An antibody Fv against an Imm42 family immunity protein

An arginine on one of the target's helices is a good place to begin, because in our starting model both antibody chains meet around it. The target is an Imm42 family immunity protein from Burkholderiaceae, possibly just one domain of it, and the site is mostly helical. Everything we say about structures and binding is computed, not measured.

The target sequence: MIFGDPNLFSVWFDPVELWSTNSIKNGCLSYVIGGKFISTAKSTIGADITQMSALECLRRDIGDGGIFDLPVREAYKVLCDRAFPSVDSGANCSERTYLVSVGSLLDDGHNIFLLNSESKSKLICGCDGDSGESVFELILDNGVVESVIRGSIDGWGAFMRMIKNI

The starting Fv: VH: EVKLVESGGGLVKPGGSLKLSCAASGFSLEYSNMSWVRQTADKRLEWVASIYGQGLEEYSGSVKGRFTISRDIARNILYLQMSSLRSEDTAMYYCARSELIVPGFAYWGQGTLVTVSA VL: DVVVTQTPLSLPVSLGDQASISCRSSQSLQEGFWGNYFEWYLQKPGQSPKLLIYKASDRTSGVPDRFSGSGSGTDFTLKISRVEAEDLGVYYCFQINFLAITFGGGTKLEIK

Modelled complex:
Amino acid sequence: MIFGDPNLFSVWFDPVELWSTNSIKNGCLSYVIGGKFISTAKSTIGADITQMSALECLRRDIGDGGIFDLPVREAYKVLCDRAFPSVDSGANCSERTYLVSVGSLLDDGHNIFLLNSESKSKLICGCDGDSGESVFELILDNGVVESVIRGSIDGWGAFMRMIKNI
Amino acid sequence: EVKLVESGGGLVKPGGSLKLSCAASGFSLEYSNMSWVRQTADKRLEWVASIYGQGLEEYSGSVKGRFTISRDIARNILYLQMSSLRSEDTAMYYCARSELIVPGFAYWGQGTLVTVSA
Amino acid sequence: DVVVTQTPLSLPVSLGDQASISCRSSQSLQEGFWGNYFEWYLQKPGQSPKLLIYKASDRTSGVPDRFSGSGSGTDFTLKISRVEAEDLGVYYCFQINFLAITFGGGTKLEIK
């Protein structure tokens, strides 16, 4: 099941029946961003959906944190430092407002952030253990990322209802 | 401004067919979750069908196999094709839209009446 | 089959009274965005239903703070602290989750 435009932003759920029970669907989860697959084969899809449903961008206007216009590698480092502060940094808590990769994608080291300016939105994507050379951004219209994530959650709900009523 | 206007209701005999339309404005159907909800004469509300994001369709058990939800993205119109109509399908049919933080029905049309009677 | 039982079916009140409407789901469901989400709707005479409360307790824009939603698990309540004439009509609860999409049977709030 795919939701959204893979040339912009899309979410792909691929439950594997042989790995699954009636109540627990295991398989692959991907964000496809600007034609690039950001994937995990370690998804318990319902658990990832539950975490996606709690994302701040689905609950309020998250803004841009004052960093929309920074060069992408600088913005990515700022976002990672805020979301994953080191123990000795003096930070009292993490700030994960802009983080849109959760659950199995985040566990695989995929750090994906959404920034919303007044006119445009931006995805900023990177991976743990990378020297920052693979960090990239994509500019989108406001609301597209949130609408696609919401659509994927709703679509998963519909899928689960259909299989439970068999 | 979000606006939903249903049409196509009327009187039909049991076993007959009818196609409802919902003209949408102020937003695009392309990535919207859209639903049909009906209200019977006793004022009970029943979810009928939904269409999600990329065109995934879901139906209540009472209409599955008889009704088809569809849309025309270019004209921004939601449809409900009803077939094998029964007397219990008599209701006011509403077009409804979910929203980002509202999984149910944030916006409703005015409804169109369907009467199934011999 | 998930059943949502709404009580009472009719609630006669005087203006200024407190009103309380209850919904109970036949199954305990997962919490979160898609867990035990209840919404509350009001349908005034001659109108379409209108969303009042989502996520069990969050008021939509323009809904007065005399409306309060609460509950978790299987039991949910809508309270109106001081009923006004504009509050009259039929109230519906609504559940959406991974198991079902279901309305309650309705509660008619009317003047004694």

Numbering runs sequentially along each chain, without an antibody scheme. Our arginine is target R161, and nearby lie target D154 and R150. Binder residues are always called heavy or light, and each mutant is built on the running best and compared with it.

Mutant 1. All told, the heavy N33->L variant is predicted to bind the target far more weakly. In CDR-H1, the asparagine hydrogen-bonds to target D154, whereas the mutant cannot be placed reliably on the target. Leucine has no hydrogen to donate, so we probably leave a carboxylate facing bare hydrocarbon.

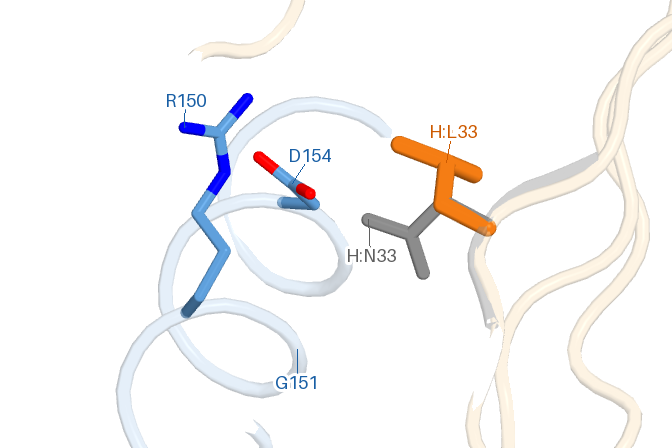
Heavy N33->L on the earlier pose near target R150, G151 and D154, with the old side chain gray, the new one orange and the target blue. Dashes in these pictures mark polar contacts in a single prediction; only those that persist from model to model count as bonds in the text.

Mutant 2. With heavy P103->S + light A100->S in place, the modelled binder badly underperforms the running best. The CDR-H3 proline only grazes target R150, and the CDR-L3 alanine only grazes target R161. No trustworthy complex emerges afterwards. Such faint contacts don't explain the loss, and we cannot assign it to either serine.

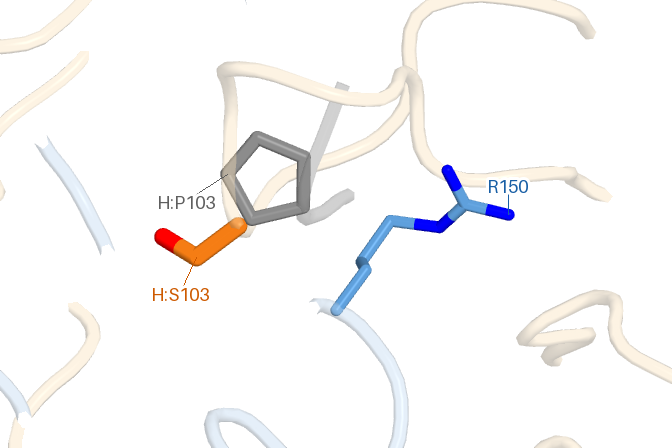
Heavy P103->S beside target R150.

Mutant 3. With heavy P103->L + light N97->R, the binder is expected to bind much less tightly. The proline brushes target R150, while light N97 in CDR-L3 hydrogen-bonds to target R161 through its backbone. The mutant's placement is uncertain. Arginine has the same backbone, but added bulk or positive charge may disturb the loop, and the leucine could equally be responsible.

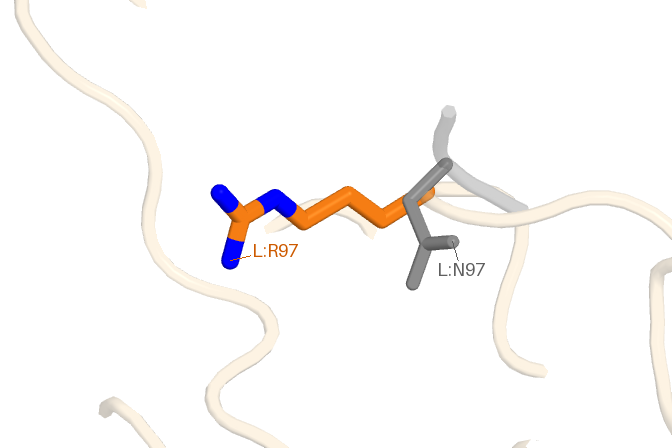
Light N97->R on the earlier pose, with no target residue close enough to draw.

Mutant 4. The heavy Y52->F variant binds far more weakly in the prediction. This CDR-H2 tyrosine rests against target D154 and A158 and hydrogen-bonds to R161. Phenylalanine keeps the ring and loses only the hydroxyl, yet no dependable binding position survives. We infer that the hydroxyl's bond to the arginine matters greatly.

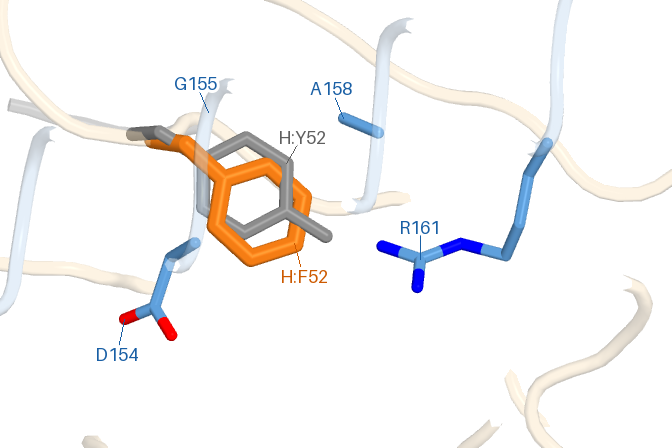
Heavy Y52->F on the earlier pose, among target D154, G155, A158 and R161.

Mutant 5. With heavy Y52->P + light N97->F + light L99->V, the computed design falls far behind the running best. We alter two hydrogen-bonding partners of target R161 and shorten a CDR-L3 leucine that leans on target K164. The model cannot settle on a complex. Losing the tyrosine could be enough, though the three mutations aren't separated.

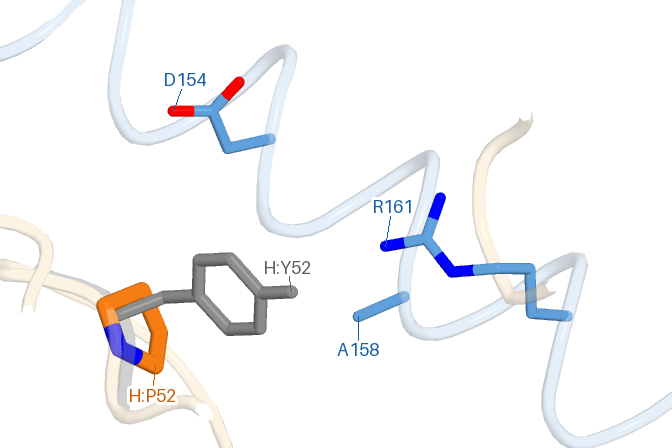
Heavy Y52->P on the earlier pose, facing target D154, A158 and R161.

Mutant 6. With heavy E58->S, the binder appears in the model to hold the target much less tightly. The CDR-H2 glutamate lies against target A158 and forms a salt bridge with R161. Serine is short and neutral, and its complex is ill-defined. The arginine seems to need a partner with both reach and negative charge.

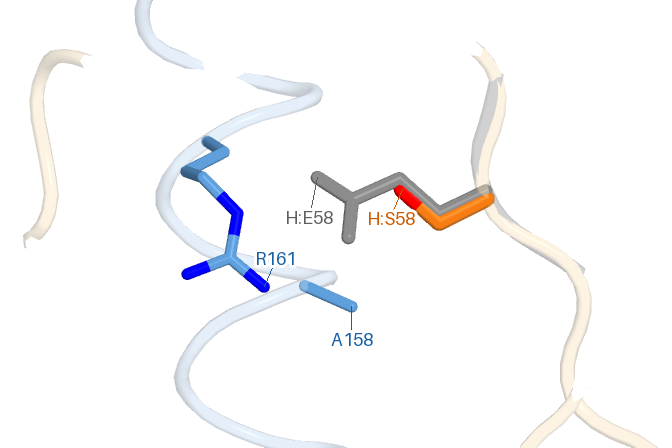
Heavy E58->S on the earlier pose, near target A158 and R161.

Mutant 7. All told, heavy P103->S + light A100->D is predicted to bind more weakly. Again we replace residues that just skim target R150 and R161, and again the docking is doubtful. An aspartate near an arginine sounds attractive, but we have no evidence that they pair. The contacts leave this outcome unexplained.

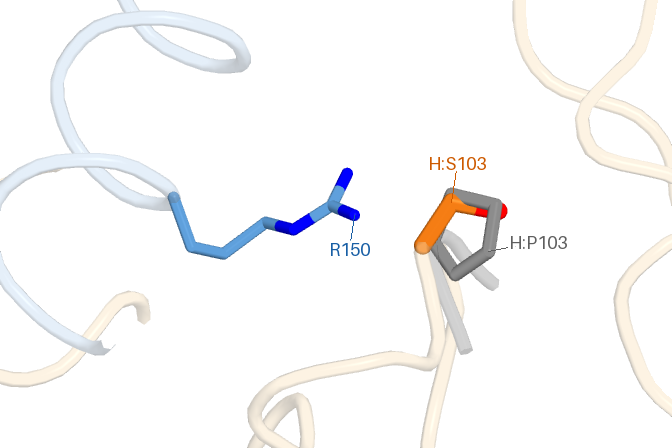
Heavy P103->S next to target R150.

Mutant 8. With heavy N33->Y + light F98->H in place, the modelled binder trails the running best by a wide margin. The asparagine bonds to target D154, and the CDR-L3 phenylalanine covers target W156 and G157. The mutant finds no convincing fit. Tyrosine may be too large to reproduce the asparagine's bond, while histidine's share is unknown.

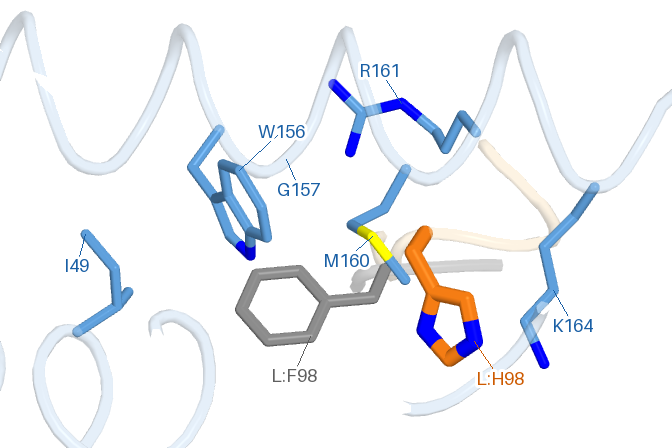
Light F98->H on the earlier pose, near target W156, G157, M160 and R161.

Mutant 9. With light F98->Q, the binder is expected to bind more tightly. The ring's contact with target W156 and G157 gives way to a glutamine that lightly touches M160 and R161. Less packing doesn't itself explain a gain, though a flexible polar side chain may be easier to accommodate here. We carry this mutation forward.

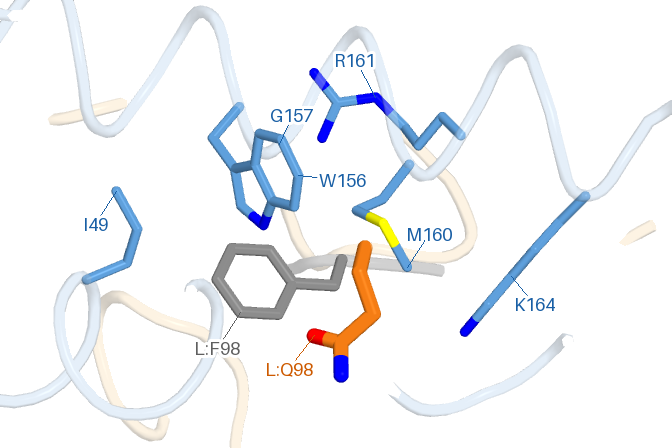
Light F98->Q among target W156, G157, M160 and R161.

Mutant 10. The heavy Y52->N + heavy E58->Q + light L99->R variant binds far more weakly by prediction. The tyrosine and glutamate that hold target R161 both go, and a positive charge replaces a leucine now just brushing target R161 and K164. No credible arrangement results. Lost pairing and repulsion are both plausible causes.

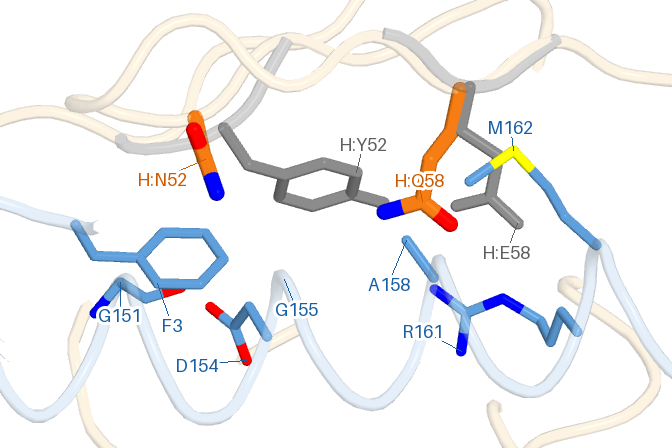
Heavy Y52->N + heavy E58->Q on the earlier pose, near target D154, A158 and R161.

Mutant 11. With heavy E58->Q + light L99->E, the computed binder greatly underperforms the running best. Glutamine keeps the glutamate's length but cannot make its salt bridge to target R161. An acid replacing the leucine at the edge of target R161 and K164 brings no rescue, and the complex is unresolved. This suggests the charge belongs at heavy 58, although the light mutation might do harm itself.

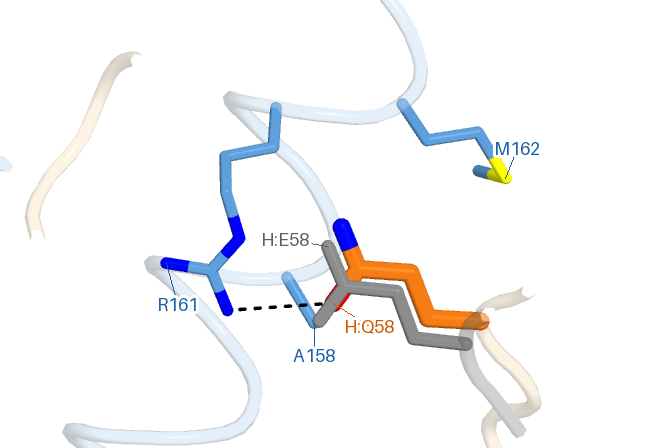
Heavy E58->Q beside target A158, R161 and M162.

Mutant 12. With heavy L56->N + light I101->Q, predicted binding is much less tight. The CDR-H2 leucine sits against target G155 and M162, and the CDR-L3 isoleucine against target R161. With amides in both places, the model loses confidence in the interface. Probably one or both spots need nonpolar cover; even arginine has a hydrocarbon stem to lean on.

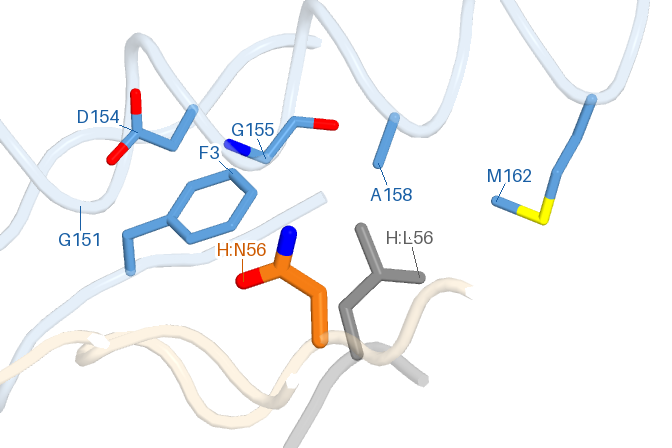
Heavy L56->N on the earlier pose, near target G155, A158 and M162.

Mutant 13. All told, heavy E99->S + light F33->N is predicted to bind more strongly. In CDR-H3, serine grazes target R150 just as glutamate does. In CDR-L1, phenylalanine contacts target I49, W156 and G157, with a backbone hydrogen bond to S53; asparagine instead lies on G46 and A47, its backbone bonding to T50. Light W34 gains contact with target W156, and light K55 no longer sits close to the like-charged target R59. This rearrangement may be the benefit, but neither mutation is isolated. We keep both.

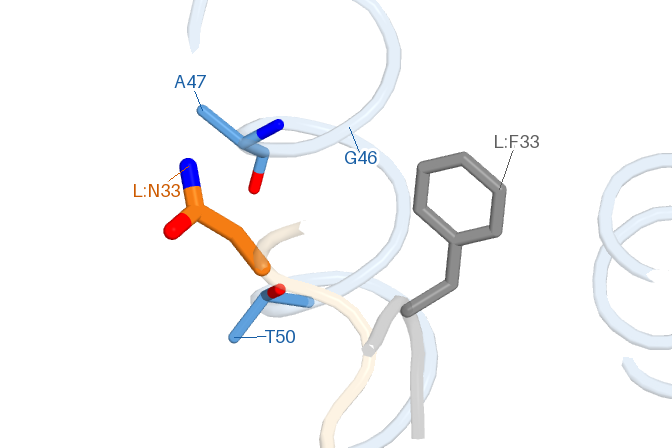
Light F33->N near target G46, A47 and T50, with the old binder laid onto the new pose.

Mutant 14. With heavy P103->A + light N33->Y in place, the modelled binder roughly matches the running best. Alanine still brushes target R150, though no longer D154. Tyrosine retains target G46 and the backbone bond to T50, but loses A47. Elsewhere, heavy E58 reaches target M162 and heavy I101 reaches target L58. The changes may simply balance, and we keep neither mutation.

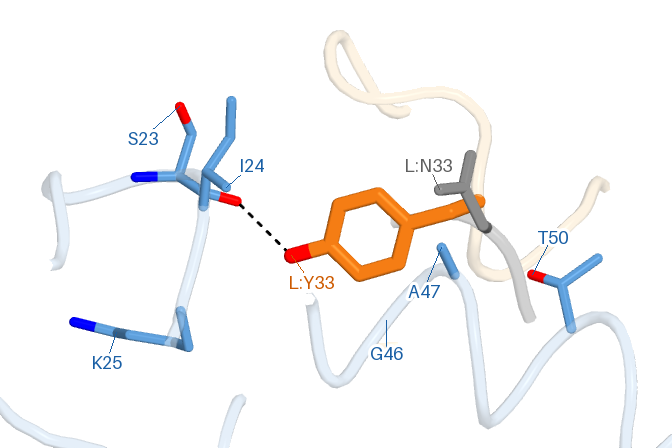
Light N33->Y near target I24, G46, A47 and T50.

Mutant 15. With heavy N33->T + heavy P103->S + light G35->P, the binder is expected to bind more tightly. Threonine preserves the packing and hydrogen bond with target D154. Serine turns a glancing contact with target R150 into a hydrogen bond, and the CDR-L1 proline settles against target T50, which glycine only skims. Heavy I101 also meets target L58. This same serine is in mutants 2 and 7, so its value may depend on its company. All three go forward, with the credit undivided.

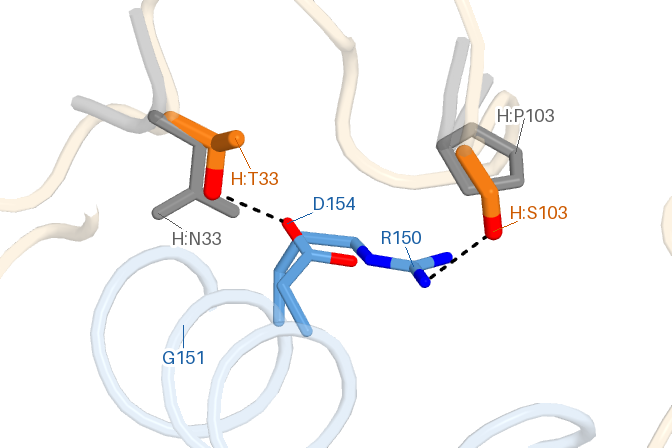
Heavy N33->T + heavy P103->S around target R150, G151 and D154.

Mutant 16. The heavy Q54->N + heavy V102->S variant binds more strongly in the prediction. The shorter CDR-H2 amide still rests on target F3, and the CDR-H3 serine, like valine, only brushes target R150. Next door, heavy S103 adds a hydrogen bond to target D154, while heavy I101 leaves target L58. The benefit may therefore be indirect, through a small shift of the loop. Both mutations stay.

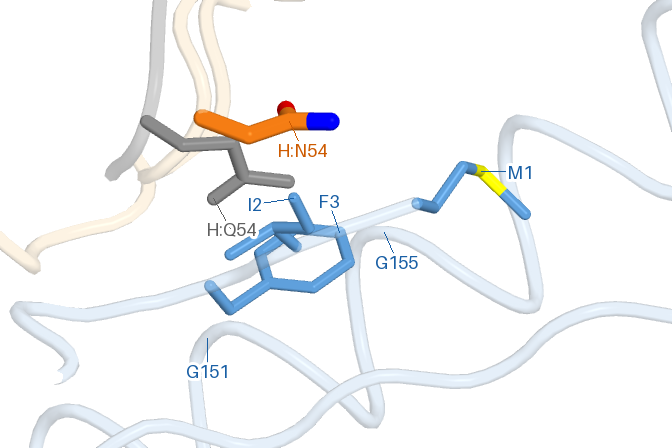
Heavy Q54->N near target I2, F3 and G151.

Mutant 17. With heavy G53->T + light G32->P in place, the computed binder outperforms the running best. In CDR-H2, a glycine that grazes target F3 becomes a threonine nestled against G151, where the lack of a side chain leaves room. Light 32 has no persistent target contact either way, and heavy Y31 loses its contact with target G4. Better filling or a stiffer CDR-L1 could be responsible. We keep both.

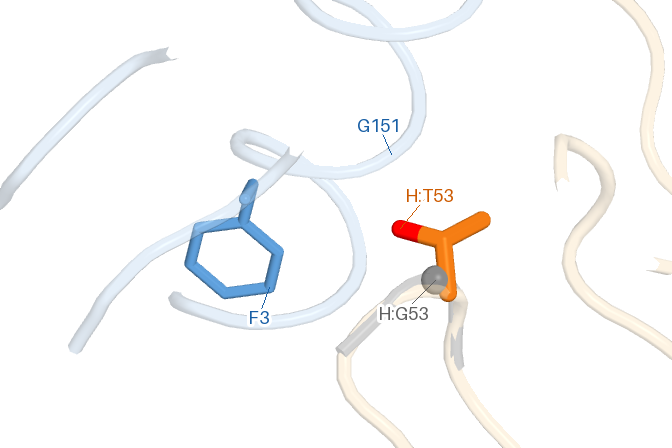
Heavy G53->T beside target F3 and G151.

Mutant 17 is our overall best, combining the mutations of mutants 9, 13, 15, 16 and 17. It is predicted to bind far better than the start, with a confidently modelled interface.

Its sequence: VH: EVKLVESGGGLVKPGGSLKLSCAASGFSLEYSTMSWVRQTADKRLEWVASIYTNGLEEYSGSVKGRFTISRDIARNILYLQMSSLRSEDTAMYYCARSSLISSGFAYWGQGTLVTVSA VL: DVVVTQTPLSLPVSLGDQASISCRSSQSLQEPNWPNYFEWYLQKPGQSPKLLIYKASDRTSGVPDRFSGSGSGTDFTLKISRVEAEDLGVYYCFQINQLAITFGGGTKLEIK

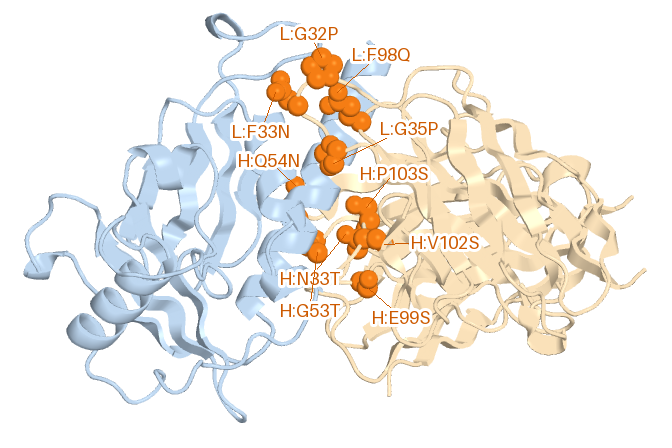
The whole final complex, with the target pale blue, the binder pale orange and side chains that differ from the start as orange spheres.

So what does this target want? At target R161, the predictions favor a tyrosine hydroxyl from heavy 52 and a glutamate from heavy 58, supported by the backbone of light N97. At target D154 and R150, they favor small hydrogen-bonding side chains: heavy T33 and S98 for the aspartate, and heavy S103, in the right surroundings, for both.

Around these polar contacts, the best model has close nonpolar packing. Heavy L56 covers target A158 and M162, heavy L100 meets target L58, E146 and R150, light W34 covers target W156 and G157, and light I101 leans on target R161. Compact residues, heavy T53 and light P35, fit against target G151 and T50, though their support comes from combined mutations.

The predictions argue against removing the hydroxyl at heavy 52 or the acid at heavy 58, placing bulky residues at heavy 33, or making heavy 56 and light 101 polar together. Nor do they reward packing everywhere: at light 98, they prefer glutamine to phenylalanine.